Designing an antibody against a charged helical face of chorismate mutase

A helical surface crowded with lysine, arginine, aspartate and glutamate poses an awkward problem. Each charge offers a salt bridge, but opposite charges lie so close together that a side chain attracted to one may be repelled by the next, and water competes for them all. Here such a surface belonged to a chorismate mutase from Methanomassiliicoccales, and the binder was an antibody Fv. All structures and outcomes came from computation, with no affinity measured.

Target sequence: MDLETLREEIRKKDSMIIELIAERTALAEEIAKVKIETNEPLRDLEVEKKVITRYIDEGVSKGLSADTMKTVASALITEAVESESRLMNEDSGNLPAIGNADRQHLADDDK

Starting binder: VH: EVQLQQSGTVLARPGASVKMSCEASGYISSYEIIHWVKQRPGQGLEWIGAILPGNGGTSYIQKFKGKAKLTAVTSTTSVYMELSSLTNEDSAVYYCTLFDYDEMKNYWGQGTLVTVSA VL: EIVLTQSPVTLSVTPGDSVSLSCRASRDVSDFVHWFQQTSHESPRLLIKYASTLQSGIPSRFSGSGSGTDFTLSINSVETEDFGMYFCQQVLNHPRTFGGGTKLEIK

Predicted structure:
Amino acid sequence: MDLETLREEIRKKDSMIIELIAERTALAEEIAKVKIETNEPLRDLEVEKKVITRYIDEGVSKGLSADTMKTVASALITEAVESESRLMNEDSGNLPAIGNADRQHLADDDK
Amino acid sequence: EVQLQQSGTVLARPGASVKMSCEASGYISSYEIIHWVKQRPGQGLEWIGAILPGNGGTSYIQKFKGKAKLTAVTSTTSVYMELSSLTNEDSAVYYCTLFDYDEMKNYWGQGTLVTVSA
Amino acid sequence: EIVLTQSPVTLSVTPGDSVSLSCRASRDVSDFVHWFQQTSHESPRLLIKYASTLQSGIPSRFSGSGSGTDFTLSINSVETEDFGMYFCQQVLNHPRTFGGGTKLEIK
């Protein structure tokens, strides 16, 4: 393939990646809704480390660098946490009074 | 519950090859990675490499590149390790292990003993 | 490759003693270190994940600490079933690597 054809293929891959990130974030929001209904913490740092470790392991097995996979996983976790925080703010008027300590434990959970 | 069942003891001569298996029973996801670890008698643990069974992606520590070959059958819970050009230094127990990221549980096979003797 | 150095190589104690085992990494691994226990003729068992998180089912006398390059496994009041080998493993980088191990034995 020539250079312009390869660049077109990369642009197609970028669109697919962006769509998957949006879908992943939407699932994180659905998980957050379940956790609110069951009164579970939204953010779980252990789960965050599990995600990072998984991305490193799987990515390296596919020939990608561990540093890159750590960065990608961290960015995805950040996006999910920000989306979950927006959801929490939208529902604040409908929830029982929640102490400041509970809000300090908002979890990034993309199970 | 996951159980990792490894193949039985191997007696081999120098220069031969052996192929051992690790079969997972129970539910594991297609993204679970199976790692292989060597332990010589009375010595510590050495990480050999890992395989993603779903599509066969592998990673090895430099010492074992060319010595160990990890394979899996697509859509199966079975993986294999082949050791080539055996020497006495290859006499060891070989473990397979995985970490279930959903349950945060770590599973180890029972080990496969390889004995290389003239 | 990241080298993990465990010390001491052997630690002889009496049941009831409290001990600390050291693991030092050649490069920063954040808190991505696991600790394993191995008794004779058995597969290793995970004790501590991510430097300080106690694995489900492990007695609370085990604890872990550290970040970066310096990690410690502590056993408060050693019991007879605790004698055996202890290994640290870093999981931030590939290849994954183990420390050389510390043998905990009865004095």

Binder residues carry HC for the heavy chain or LC for the light chain, and unprefixed residues belong to the target. Numbering is sequential along each chain rather than following an antibody scheme.

In the starting model, the light chain formed salt bridges from LC D31 to K49, LC K49 to E46 and LC R96 to D57. The heavy chain lay against E46, K50, T53, R54, D57 and E58. Each trial was built on and compared with the best design so far, called the reference.

Trial 1 made HC H35->N/LC D31->Y, which appeared in the model to leave the binder far worse at binding the target. HC H35, in CDR-H1, had only grazed D57, whereas LC D31, in CDR-L1, had paired with K49. The variant could not be placed with confidence, so its contacts were unknown. Replacing a carboxylate with neutral tyrosine was a plausible cause, but the two mutations could not be separated.

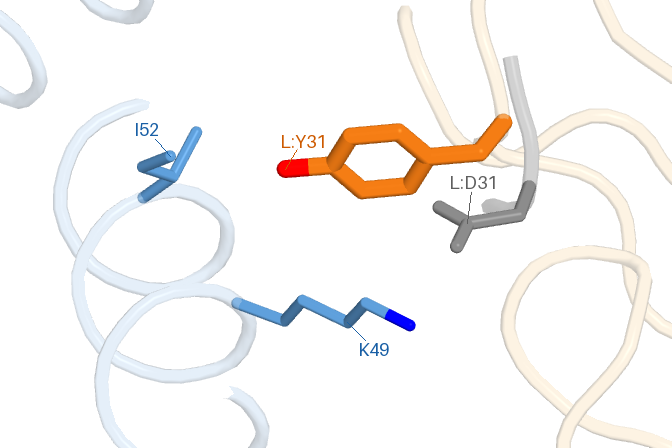
LC D31->Y beside target K49 and I52, with the old side chain gray, the new one orange and target residues blue. Each close-up shows one of several predicted models, with close polar atoms joined by dashes; the discussion ignores those that don't recur across predictions.

In trial 2, the LC F32->L variant lost heavily to the reference on predicted affinity. This CDR-L1 phenylalanine had rested against K49 and I52, and without it no reliable pose emerged. Leucine is also hydrophobic, so the result suggested that the ring's size and flat shape mattered for covering the isoleucine and the lysine's hydrocarbon stem.

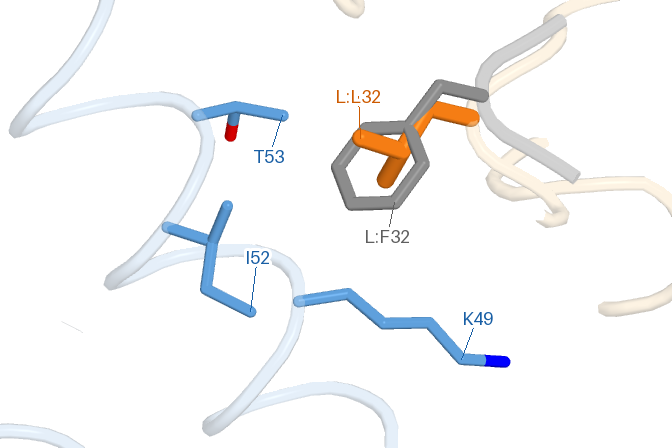
LC F32->L with target K49, I52 and T53.

Trial 3 introduced HC L52->R/LC H94->R, and predicted binding appeared greatly diminished. HC L52, in CDR-H2, had touched E58, while LC H94, in CDR-L3, had hydrogen-bonded to D57 and lain against D57 and V60. Arginines might seem natural partners for these acids, yet the binding pose became uncertain. One or both may have been too long for the available space.

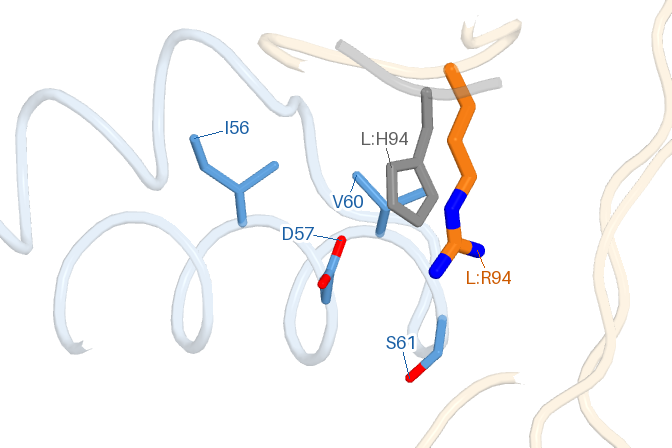
LC H94->R with target I56, D57, V60 and S61.

Trial 4, HC Y31->D, left the modelled binder about as good at binding as before. The CDR-H1 tyrosine had leaned on R54, and aspartate formed a salt bridge with it instead, while LC Y50 gained contact with K50. The ion pair probably just repaid the lost packing and the cost of shedding water. The reference remained the starting design.

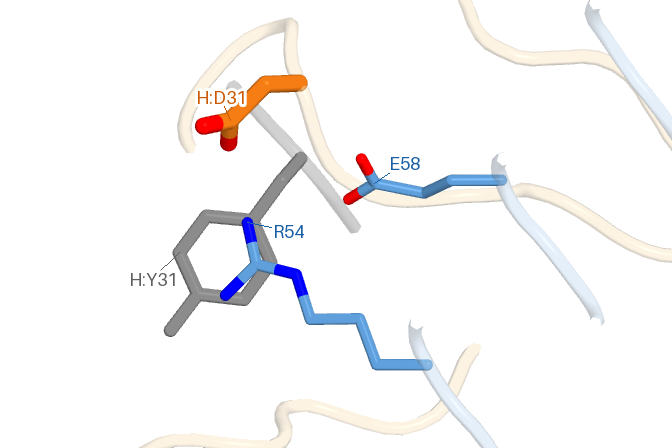
HC Y31->D with target R54 and E58.

In trial 5, LC D31->N/LC T53->I fell far behind the reference on predicted affinity. Asparagine kept roughly the shape of LC D31 but removed the charge that had paired with K49. LC T53, in CDR-L2, had only brushed E46. No dependable pose was found. As in trial 1, suspicion fell on the missing salt bridge, though again a second mutation was present.

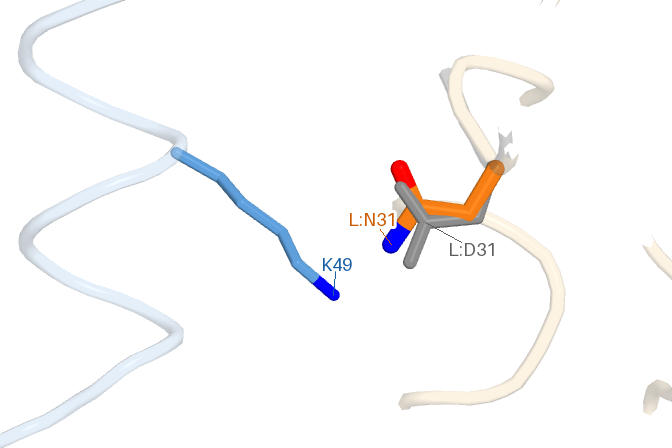
LC D31->N near target K49, with the variant laid onto the earlier design's pose.

With HC I33->P/LC Y50->I in trial 6, modelled binding appeared much weaker. HC I33, in CDR-H1, had packed against D57. LC Y50, in CDR-L2, had lain along K49 and hydrogen-bonded to the target's T53. Isoleucine cannot supply that hydroxyl, and proline can distort a loop, so either might explain why the model found no convincing placement.

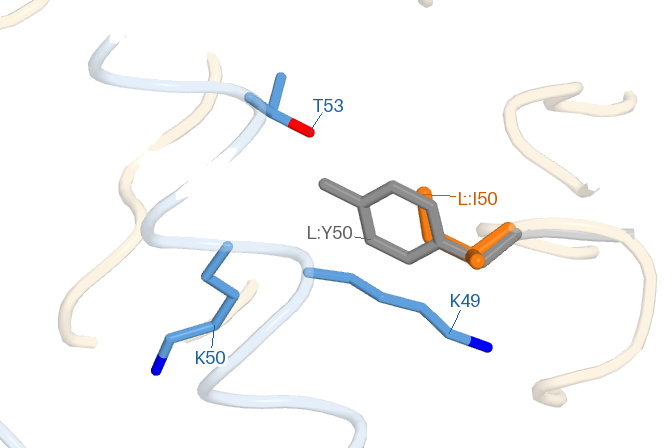
LC Y50->I near target K49, K50 and T53, with the variant laid onto the earlier design's pose.

Trial 7 made LC L92->W, which appeared in the model to leave the binder far better at binding. Leucine at this CDR-L3 position had simply packed against K70. Tryptophan kept that contact and added a backbone hydrogen bond with K70, although LC H94 stopped packing against D57. The broad indole probably gave the lysine's stem a better surface to lie on. This variant became the reference.

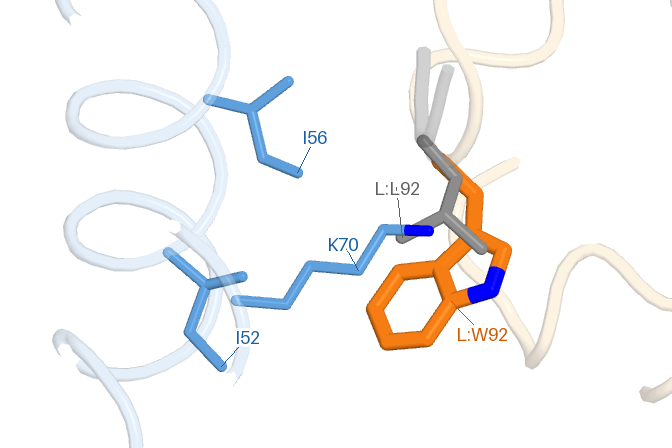
LC L92->W with target I52, I56 and K70.

In trial 8, the LC N93->Y variant roughly tied with the reference on predicted affinity. The CDR-L3 asparagine had hydrogen-bonded to K70, while tyrosine made only glancing contact with D67 and K70. That bond apparently contributed little, and a second ring in this stretch brought no advantage. The mutation was not kept.

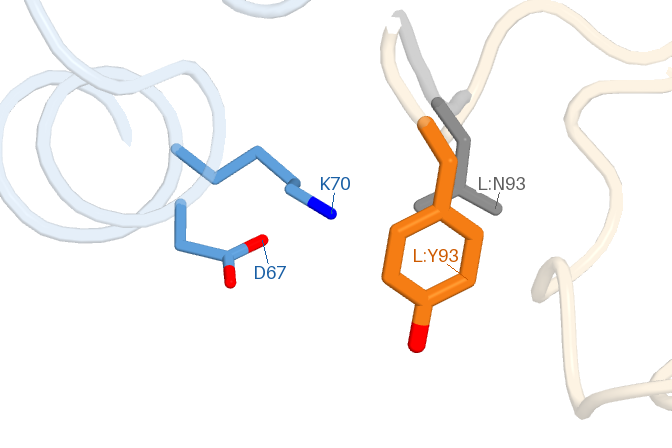
LC N93->Y with target D67 and K70.

Trial 9 combined HC L52->F/LC K49->D, and predicted binding appeared enhanced. HC F52 lay against E58 as leucine had. In the light-chain framework, the charge reversal exchanged a salt bridge with E46 for one with K50, leaving LC D49 against the like-charged E46. Despite that potential repulsion, LC Y50 and LC T53 gained packing with E46, and LC Q55 hydrogen-bonded to it. HC Y101 lost a backbone hydrogen bond with K50. This trial alone could not divide the credit, and both mutations entered the reference.

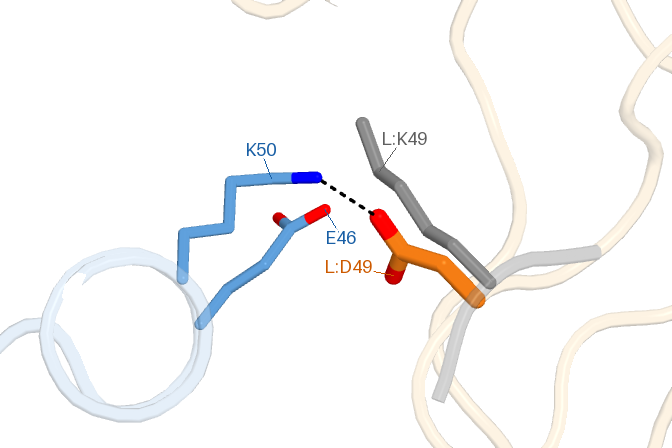
LC K49->D with target E46 and K50.

Trial 10, HC Y101->F/LC R96->S, left the modelled binder worse at binding. HC Y101, in CDR-H3, had packed against K50 and hydrogen-bonded to its backbone. Phenylalanine packed against V47 and K50 but lacked the bond. Serine in CDR-L3 gave up the arginine's salt bridge with D57 and found no lasting partner, and LC Y50 lost contact with E46. Either polar loss could have been responsible, and neither mutation was retained.

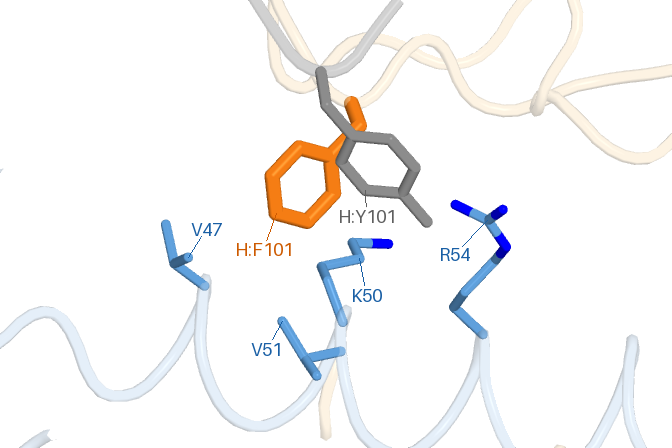
HC Y101->F with target V47, K50, V51 and R54.

In trial 11, HC D102->T/LC T53->I beat the reference on predicted affinity. Neither aspartate nor threonine at this CDR-H3 position held a steady contact in these models. LC I53 packed against E46 as threonine had, and HC M104 lost contact with K50. The contacts did not explain the gain, and the pair was carried forward together. Because LC I53 was tolerated here, LC D31->N became the likelier culprit in trial 5, although the background had changed.

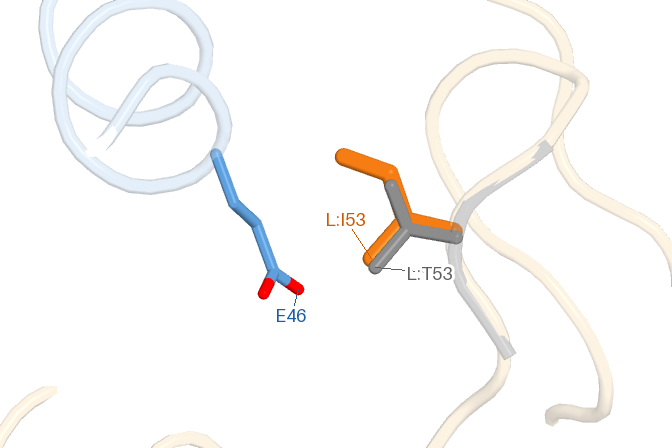
LC T53->I with target E46.

With the reversion LC D49->K in trial 12, predicted binding appeared diminished. Lysine regained its salt bridge with E46, and HC I33 gained contact with E58. However, the bridge to K50 disappeared, as did the hydrogen bonds from LC Q55 to E46 and HC N55 to E58. This single mutation showed that the model preferred aspartate here, perhaps because it paired with K50 while leaving E46 available to neighboring residues. The reference kept LC D49.

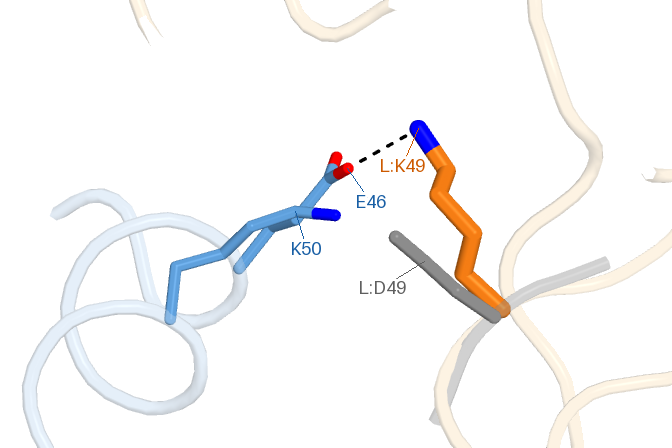
LC D49->K with target E46 and K50.

Trial 13 made HC M104->Y/LC S30->E, which appeared in the model to leave the binder worse at binding. The CDR-H3 methionine had covered E46 and V47. Tyrosine kept V47 but shifted from E46 to K50, where it also made a backbone hydrogen bond. LC position 30, in CDR-L1, had no stable contact before or after. HC Y101 gained contact with R54 and LC H94 with D57, but HC N55 lost its bond to E58, HC F99 its packing with K50, and LC N93 its bond to K70. The rearrangement could not be assigned to either mutation, and both were discarded.

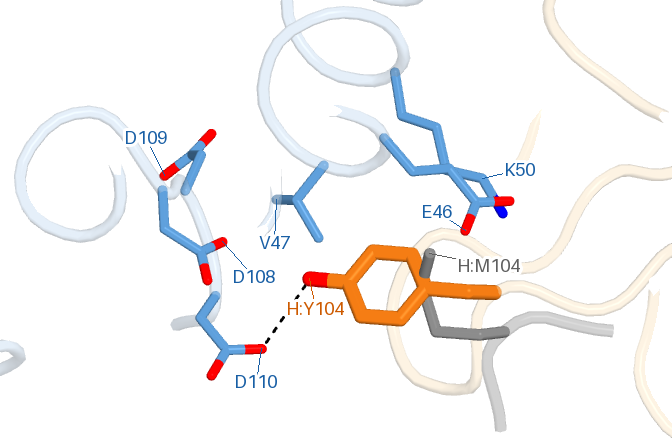
HC M104->Y with target residues including E46, V47 and K50.

In trial 14, LC D49->K/LC W92->L lost to the reference by a wide margin on predicted affinity. Lysine again paired with E46 in place of K50, and leucine touched K70 without the backbone hydrogen bond. HC N55, LC Y50 and LC Q55 also lost hydrogen bonds, although LC H94 regained its hold on D57. The drop exceeded that in trial 12, supporting a separate contribution from tryptophan.

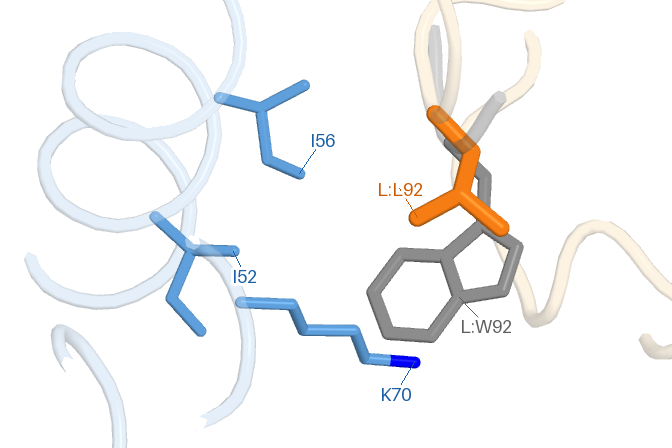
LC W92->L with target I52, I56 and K70.

With LC S30->E/LC D49->K in trial 15, modelled binding appeared sharply diminished. Lysine once more traded K50 for E46, and the glutamate found no steady partner. HC N55, LC Q55 and LC N93 lost their hydrogen bonds, despite new contacts from HC Y101, HC M104 and LC H94. Since the reversion alone had cost less, LC E30 seemed to add a penalty. It presumably acted indirectly, and both variants containing it lost the LC N93 bond to K70.

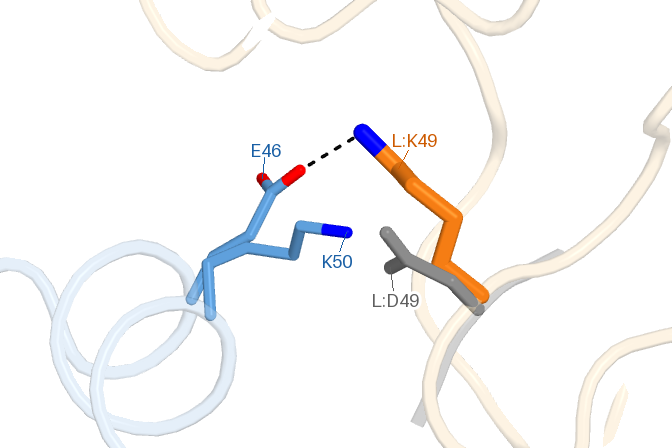
LC D49->K with target E46 and K50, in the variant from trial 15.

The best design overall was that of trial 11, carrying HC L52->F/HC D102->T/LC K49->D/LC T53->I/LC L92->W. It had a confidently modelled interface and was predicted to bind far better than the start.

Final binder: VH: EVQLQQSGTVLARPGASVKMSCEASGYISSYEIIHWVKQRPGQGLEWIGAIFPGNGGTSYIQKFKGKAKLTAVTSTTSVYMELSSLTNEDSAVYYCTLFDYTEMKNYWGQGTLVTVSA VL: EIVLTQSPVTLSVTPGDSVSLSCRASRDVSDFVHWFQQTSHESPRLLIDYASILQSGIPSRFSGSGSGTDFTLSINSVETEDFGMYFCQQVWNHPRTFGGGTKLEIK

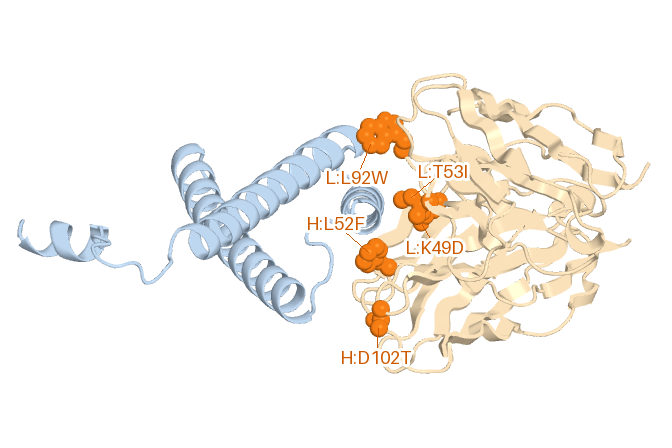
The whole final complex, with the target pale blue, the binder pale orange and side chains that differ from the start shown as orange spheres.

Overall, the predictions favored aromatic surfaces against the target's lysines, with charged partners placed selectively. The clearest preferences were for tryptophan at LC 92 against K70, phenylalanine at LC 32 against K49 and I52, and aspartate at LC 49 paired with K50, while LC Y50, LC I53, LC Q55 and HC M104 surrounded E46. Paired mutations gave less direct support for keeping an acid at LC 31 for K49, arginine at LC 96 for D57, and tyrosines at LC 50 and HC 101. HC F52 against E58 and HC T102 belonged to the best design, but neither was tested alone.

The predictions argued against leucine in place of the rings at LC 32 and LC 92, lysine at LC 49, glutamate at LC 30, and arginines placed together at HC 52 and LC 94. A salt bridge to R54 or a ring at LC 93 offered no clear benefit. On this crowded face, a charge was best judged by its whole neighborhood, since the favored aspartate at LC 49 sat right beside another acid.